# Reading mutations in a nanobody designed against cytidine deaminase

The target is cytidine deaminase from Mycoplasmopsis synoviae.

Target sequence: MTKEKTFFNKLQELLKKSYSPYSKFQVSAIAVDNNDNEYEGVNVENASFPCTVCAETLALSASVLRGSKPGTFKEIHILSSSDNYISPCGLCRQVMSEFMHDDAKIYQYSQNGDYRLETLSEILKHPVRRDDIKSK

Starting nanobody, numbered sequentially along the chain: DVQLVESGGGVVQPGGSLRLSCVASGYSGEIVLMGWYRQAPGKEREKVAHIYSTGVTFYADSAKGRFTISRDESKNTVYLQMNSLRPEDTAAYYCRAAEFLKPDFYWGQGTLVTVSS

Predicted structure:
Amino acid sequence: MTKEKTFFNKLQELLKKSYSPYSKFQVSAIAVDNNDNEYEGVNVENASFPCTVCAETLALSASVLRGSKPGTFKEIHILSSSDNYISPCGLCRQVMSEFMHDDAKIYQYSQNGDYRLETLSEILKHPVRRDDIKSK
Amino acid sequence: DVQLVESGGGVVQPGGSLRLSCVASGYSGEIVLMGWYRQAPGKEREKVAHIYSTGVTFYADSAKGRFTISRDESKNTVYLQMNSLRPEDTAAYYCRAAEFLKPDFYWGQGTLVTVSS
């Protein structure tokens, strides 16, 4: 079984855990750090939609609690309930830029198990970085 | 191409049960997803349930607690056990499938379910 098929299968099980009562749109994500540790996330909707947490953000942010460091992630694997590939939203791309390498691989699966593969730099050319907000 | 043949539709009284079957053929790889959709007269087609080859299932809210989706051991046949049927379940029921790494989603021709008193 290929690596991609293995992640596709894991993402299916994880998708069931989504909290999406408003949109009925489920997303699951698995972030992989440089040591091959895996961190899971699902979307968690809020009645106030701006308070919704994306699957990608949950996976990456929760990694800090579990001992991983920002800047040490090489891959993320994403599946949604949609038939098509779903790209990370703009907020999640900025979150990714804090945690992931510029050449990190973004696997976006469709329901048939194929995927679109992009790098972080390809989907977010000029993120806000630490140097941009340096005070002096 | 994948061909899907549904069976098991019919006429049943409210509170009754039916079991739908759908058999896939003509695939060369794994059928990773099979499911059931329905379309009532004058309404849009809606998902009822699906099951991955891993056994992971999903149910629409209208189906939870009353309908059960399952696949046979060979994974080329999907079933929908429909219990506690209501008149609003009256629809054409369509099988849908996706083959691993193939871009098309395949549909059956449908089987009619009528729930009437």

Every structure and every effect on binding described here is a computed prediction, not a measurement.

## Step 1: methionine in place of Val32

What does a longer side chain, methionine, do at the binder's Val32 in CDR1?

Result: The calculation strongly disfavors it. Valine packs against the target's Asn112, whereas the mutant has no reliable placement on the target. The space may suit only a compact side chain. The starting nanobody remains the working design.

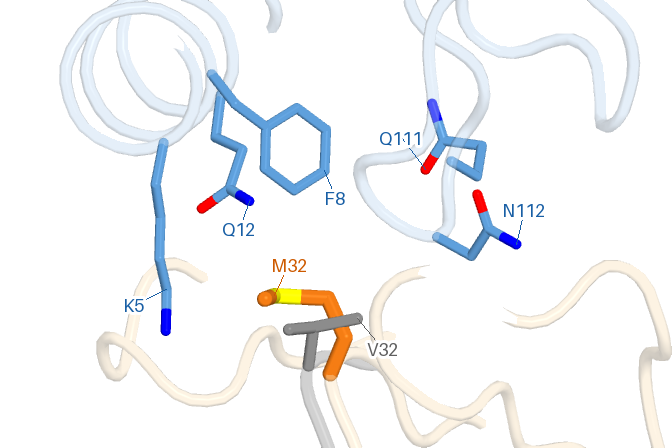
Methionine in place of Val32 near target Lys5, Phe8, Gln12, Gln111 and Asn112, with the old side chain gray, the new one orange and target residues blue. Dashes in these pictures mark polar contacts in a single prediction; the text counts only contacts that most of the models share.

## Step 2: leucine in place of Phe105

How does leucine compare with the aromatic Phe105 in CDR3?

Result: It is expected to hurt badly and is dropped. Phenylalanine rests against the target's Asp83 and Gln111, while leucine makes no lasting contact. The binder's Val56 also loses its packing on target Gln12. Being hydrophobic seems insufficient here without the ring's reach and flat face.

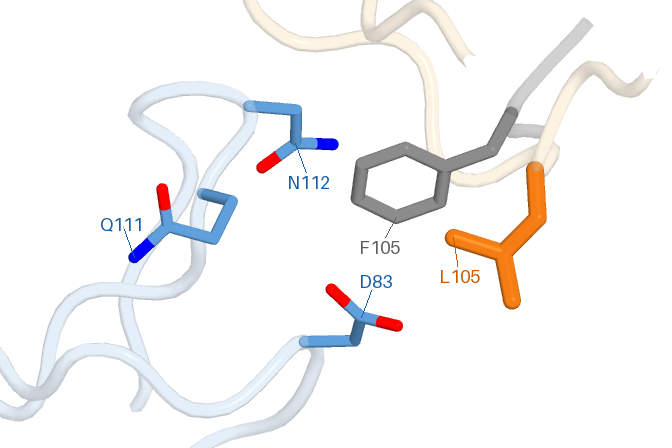
Leucine in place of Phe105, with target Asp83, Gln111 and Asn112.

## Step 3: threonine in place of Phe100

What happens when the small, polar threonine replaces Phe100 in CDR3?

Result: This mutation is heavily disfavored by the calculation and is discarded. The ring lies against the target's Lys5 and Gly113, and with threonine the complex cannot be modelled with confidence. Threonine probably offers too little surface to cover that patch.

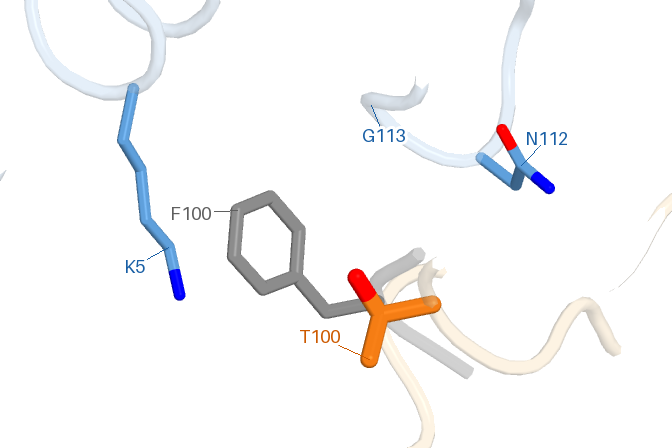
Threonine in place of Phe100, with target Lys5, Asn112 and Gly113.

## Step 4: histidine in place of Glu99

Does it matter whether CDR3 carries histidine or the acidic Glu99?

Result: Histidine is expected to hurt, so glutamate stays. Either residue only grazes the target's Asn112, and the contacts do not explain the difference.

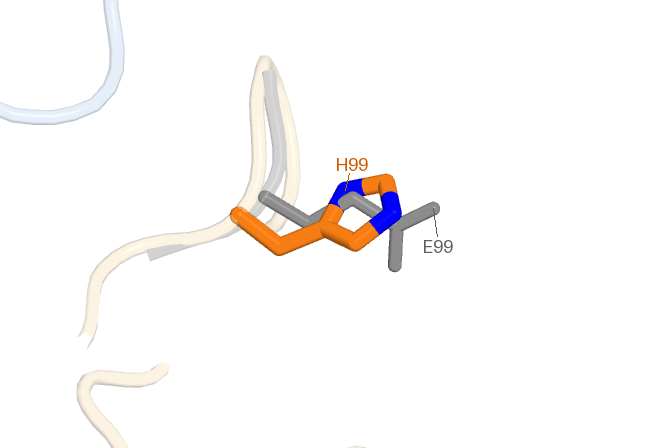
Histidine in place of Glu99, with no target residue near enough to be drawn.

## Step 5: methionine in place of Phe100

How does the binder fare with flexible, hydrophobic methionine at position 100?

Result: The calculation disfavors it, though less severely than threonine, and Phe100 is retained. Methionine keeps the packing on the target's Lys5 and Gly113 and also reaches Phe8. Touching more of the target need not mean fitting it better, and a rigid ring may sit more snugly than a flexible chain.

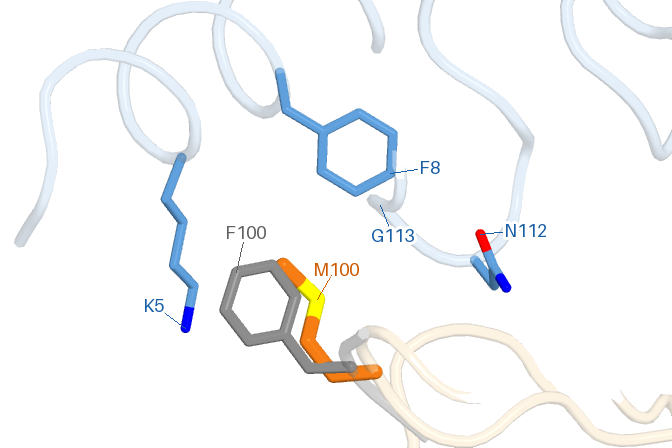
Methionine in place of Phe100, with target Lys5, Phe8, Asn112 and Gly113.

## Step 6: valine in place of Leu33, aspartate in place of Glu99, isoleucine in place of Leu101

What comes of combining conservative swaps: valine at CDR1 position 33, with aspartate at 99 and isoleucine at 101 in CDR3?

Result: Together they are expected to do great harm, and none is kept. In the working design, Leu33 and Glu99 only brush the target's Gln111 and Asn112, respectively. Leu101 packs on target Asp114 and forms a backbone-to-backbone hydrogen bond with Asn112. The mutant finds no dependable binding position, and no single mutation can be blamed.

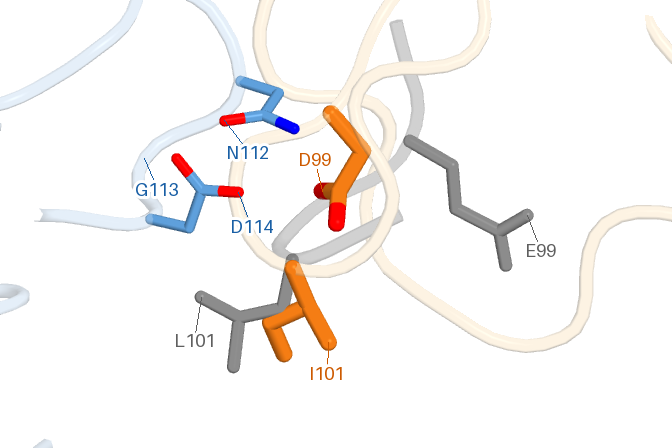
Isoleucine in place of Leu101 and aspartate in place of Glu99, overlaid on the earlier design's pose, with target Asn112, Gly113 and Asp114.

## Step 7: tryptophan in place of Phe100, phenylalanine in place of Leu101, glutamate in place of Pro103

What if CDR3 takes tryptophan at 100, phenylalanine at 101 and glutamate at 103?

Result: The set is disfavored by the calculation and left behind. Both larger residues keep the old contacts, with Trp100 adding the target's Phe8 and Phe101 adding its Tyr115. Glu103, like proline, hardly meets target Asn112. However, the binder's Tyr52 stops packing on target Gln111. The added bulk may shift the fit, but the individual effects cannot be separated.

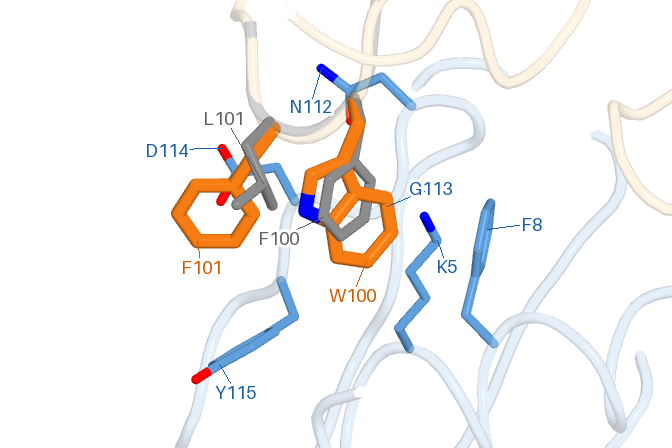
Tryptophan in place of Phe100 and phenylalanine in place of Leu101, with target Lys5, Phe8, Asn112, Gly113, Asp114 and Tyr115.

## Step 8: proline in place of Ala98

What is the effect of proline at Ala98, near the start of CDR3?

Result: The calculation strongly disfavors proline, so alanine stays. Ala98 packs on the target's Asn112, while the mutant's placement is uncertain. Proline restricts the backbone and removes its amide hydrogen, which could distort the loop.

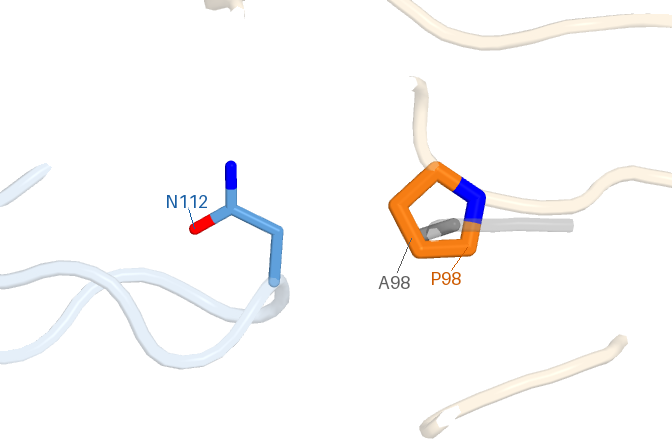
Proline in place of Ala98, overlaid on the earlier design's pose, with target Asn112.

## Step 9: serine in place of Thr54

Serine is threonine minus a methyl group, so what does it change at Thr54 in CDR2?

Result: It is expected to help, and this mutant becomes the working design. The hydrogen bond to the target's Gln12 survives, while the packing on Asn9 disappears. A smaller residue that keeps the hydroxyl may settle more easily against this target helix.

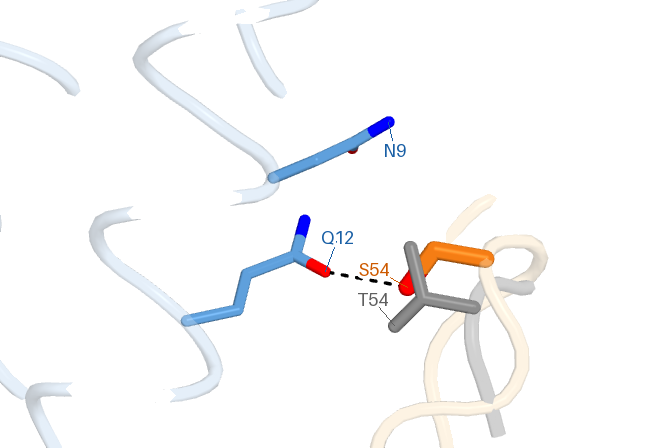
Serine in place of Thr54, with target Asn9 and Gln12.

## Step 10: leucine in place of Lys102

What follows when uncharged leucine replaces Lys102 in CDR3?

Result: Predicted binding is essentially unchanged, and the working design keeps lysine. Both residues hydrogen-bond to the target's Asn112 through their backbone, which likely explains the tolerance. The binder's Tyr52 gains packing on target Phe8, without evident benefit.

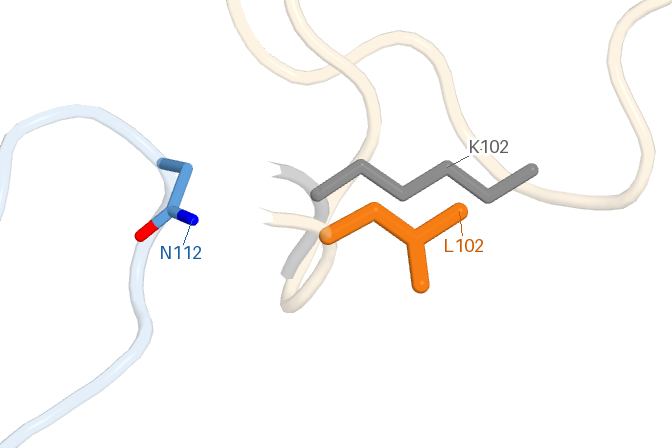
Leucine in place of Lys102, with target Asn112.

## Step 11: phenylalanine in place of Tyr52

How does phenylalanine, which lacks the hydroxyl, perform at Tyr52 in CDR2?

Result: The mutation is expected to hurt greatly and is not adopted. The ring still packs on the target's Gln12 and Gln111 and now touches Phe8, but the hydrogen bond to Gln111 is gone. The binder's Phe58 also loses contact with target Lys16. The hydroxyl appears to anchor CDR2 in a way packing cannot replace.

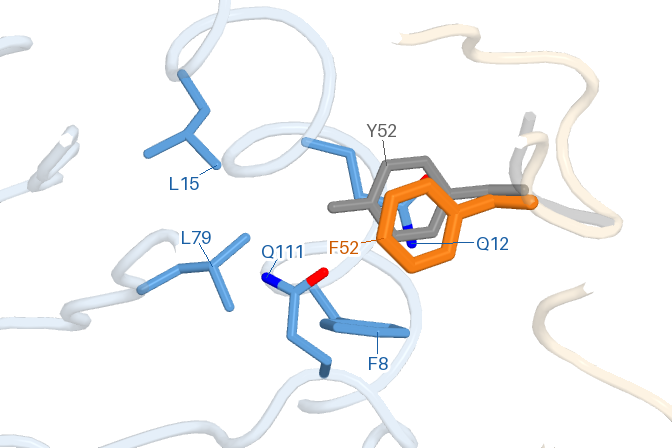
Phenylalanine in place of Tyr52, with target Phe8, Gln12, Leu15, Leu79 and Gln111.

## Step 12: arginine in place of Leu101

What does positively charged arginine do at Leu101 in CDR3?

Result: The calculation favors it, and Arg101 joins Ser54 in the working design. It preserves the backbone hydrogen bond with the target's Asn112 and the packing on Asp114, and adds a hydrogen bond to the backbone of Gly113. Elsewhere, the binder's Tyr52 picks up target Phe8, while Phe58 leaves target Lys16. Arginine plausibly suits this polar, acidic spot because its long stem can pack while its tip donates hydrogen bonds.

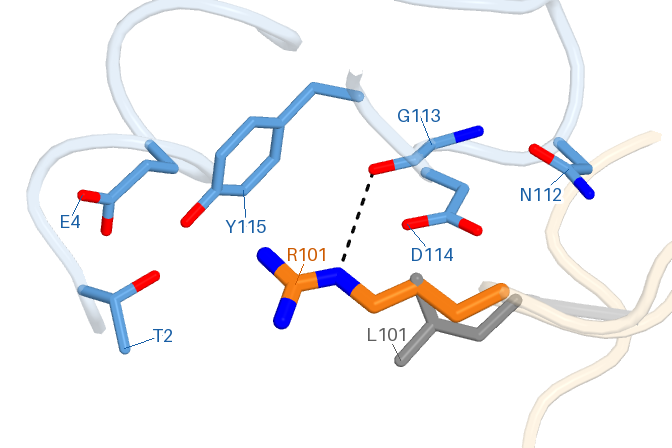
Arginine in place of Leu101, with target Thr2, Glu4, Asn112, Gly113, Asp114 and Tyr115.

## Step 13: glycine in place of Tyr52, serine in place of Thr57, valine in place of Glu99

How do glycine at 52 and serine at 57 in CDR2 work alongside valine at 99 in CDR3?

Result: The combination is sharply disfavored by the calculation and is set aside. No trustworthy complex emerges. Thr57 and Glu99 make only glancing contact with the target's Lys16 and Asn112, respectively, whereas Tyr52 packs on target Phe8, Gln12 and Gln111 and hydrogen-bonds to Gln111. Given step 11, removing the tyrosine is the likeliest cause, though this step does not isolate it.

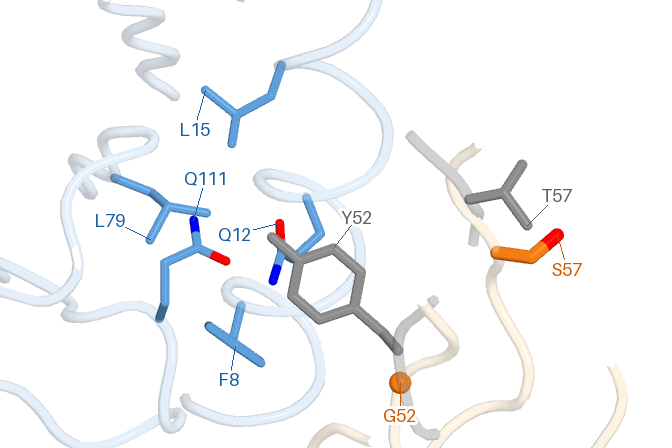
Glycine in place of Tyr52 and serine in place of Thr57, with target Phe8, Gln12, Leu15, Leu79 and Gln111.

## Step 14: phenylalanine in place of Pro103

What happens with phenylalanine at Pro103 in CDR3?

Result: It is expected to hurt, and proline remains. Both residues merely skim the target's Asn112, but the binder's Arg101 loses its hydrogen bond to target Gly113, and Val56 loses its packing on target Lys16. Proline may act indirectly by holding the loop in shape.

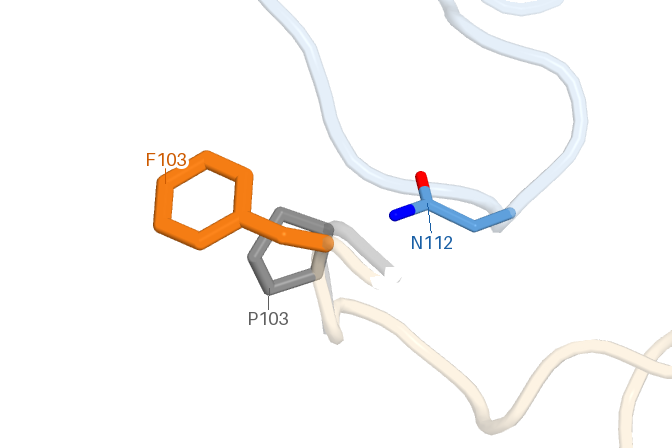
Phenylalanine in place of Pro103, with target Asn112.

## Step 15: tyrosine in place of Ser54

Tyrosine also carries a hydroxyl, so how does it compare with Ser54 in CDR2?

Result: The calculation disfavors it by a wide margin, and serine is kept. Serine hydrogen-bonds to the target's Gln12, whereas the tyrosine mutant cannot be placed reliably. With serine ahead of threonine and tyrosine far behind, this position appears to have little room.

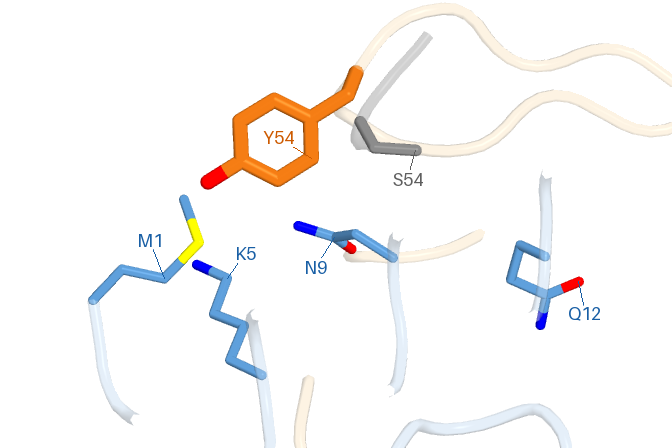
Tyrosine in place of Ser54, with target Met1, Lys5, Asn9 and Gln12.

## Step 16: serine in place of Gly29, aspartate in place of Ser53, methionine in place of Phe58

What is the joint effect of serine at 29 in CDR1, with aspartate at 53 and methionine at 58 in CDR2?

Result: This set is expected to help and enters the working design. Position 29 has no stable target contact before or after. Ser53 has none either, but Asp53 forms a salt bridge with the target's Lys5, which the binder's Glu30 gives up. Phe58 packs on target Gln26, whereas Met58 lies against Leu15 and Lys16. The relocated salt bridge and the nonpolar packing on the helix are both plausible contributors, but neither is tested alone.

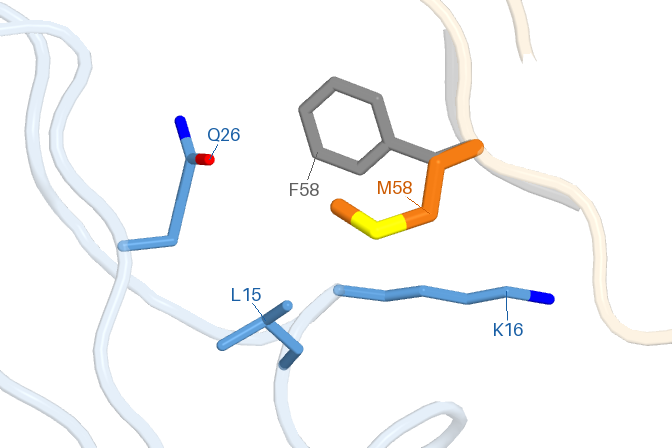
Methionine in place of Phe58, with target Leu15, Lys16 and Gln26.

## The resulting design

The best design overall carries Ser29, Asp53, Ser54, Met58 and Arg101. The calculation favors it far above the starting nanobody and models its interface with confidence.

Final sequence: DVQLVESGGGVVQPGGSLRLSCVASGYSSEIVLMGWYRQAPGKEREKVAHIYDSGVTMYADSAKGRFTISRDESKNTVYLQMNSLRPEDTAAYYCRAAEFRKPDFYWGQGTLVTVSS

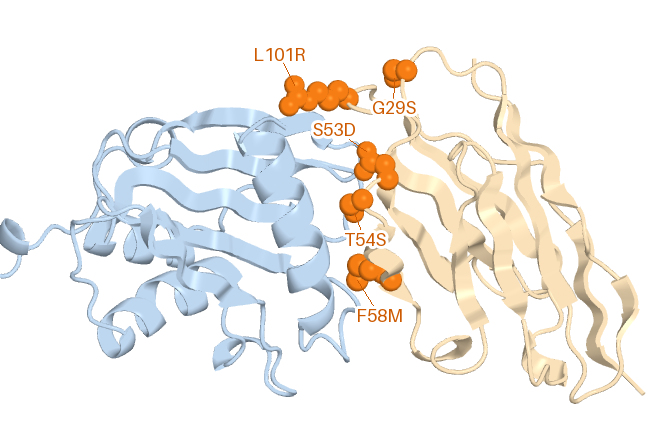
The whole final complex, with the target pale blue, the binder pale orange and the side chains that differ from the start as orange spheres.

## What this target wants from a binder

The predictions favor a binder that grips both the target's helix from Lys5 to Lys16 and its stretch from Gln111 to Tyr115.

In CDR2, they favor Tyr52, whose ring packs on the helix while its hydroxyl bonds to target Gln111, and a small hydroxyl residue at 54 for target Gln12. The binder's Val56 adds packing on target Gln12 and Glu13. An acid at 53 facing target Lys5 and methionine at 58 against target Leu15 and Lys16 are supported only as part of a group.

In CDR3, they favor phenylalanine at 100 over target Lys5 and Gly113, phenylalanine at 105 against target Asp83, and arginine at 101 beside target Gly113 and Asp114. The backbone at 101 and 102 should stay bonded to target Asn112, with either lysine or leucine at 102. Salt bridges from the binder's Asp61 to target Lys24 and from Arg96 to target Asp83 appear in both the starting and final models, though no step tests them.

The predictions argue against longer or bulkier side chains at binder positions 32 and 54, proline at 98, and loss of the Tyr52 hydroxyl or the rings at 100 and 105. They also favor keeping Glu99 and Pro103, even though both lie at the fringe of the interface.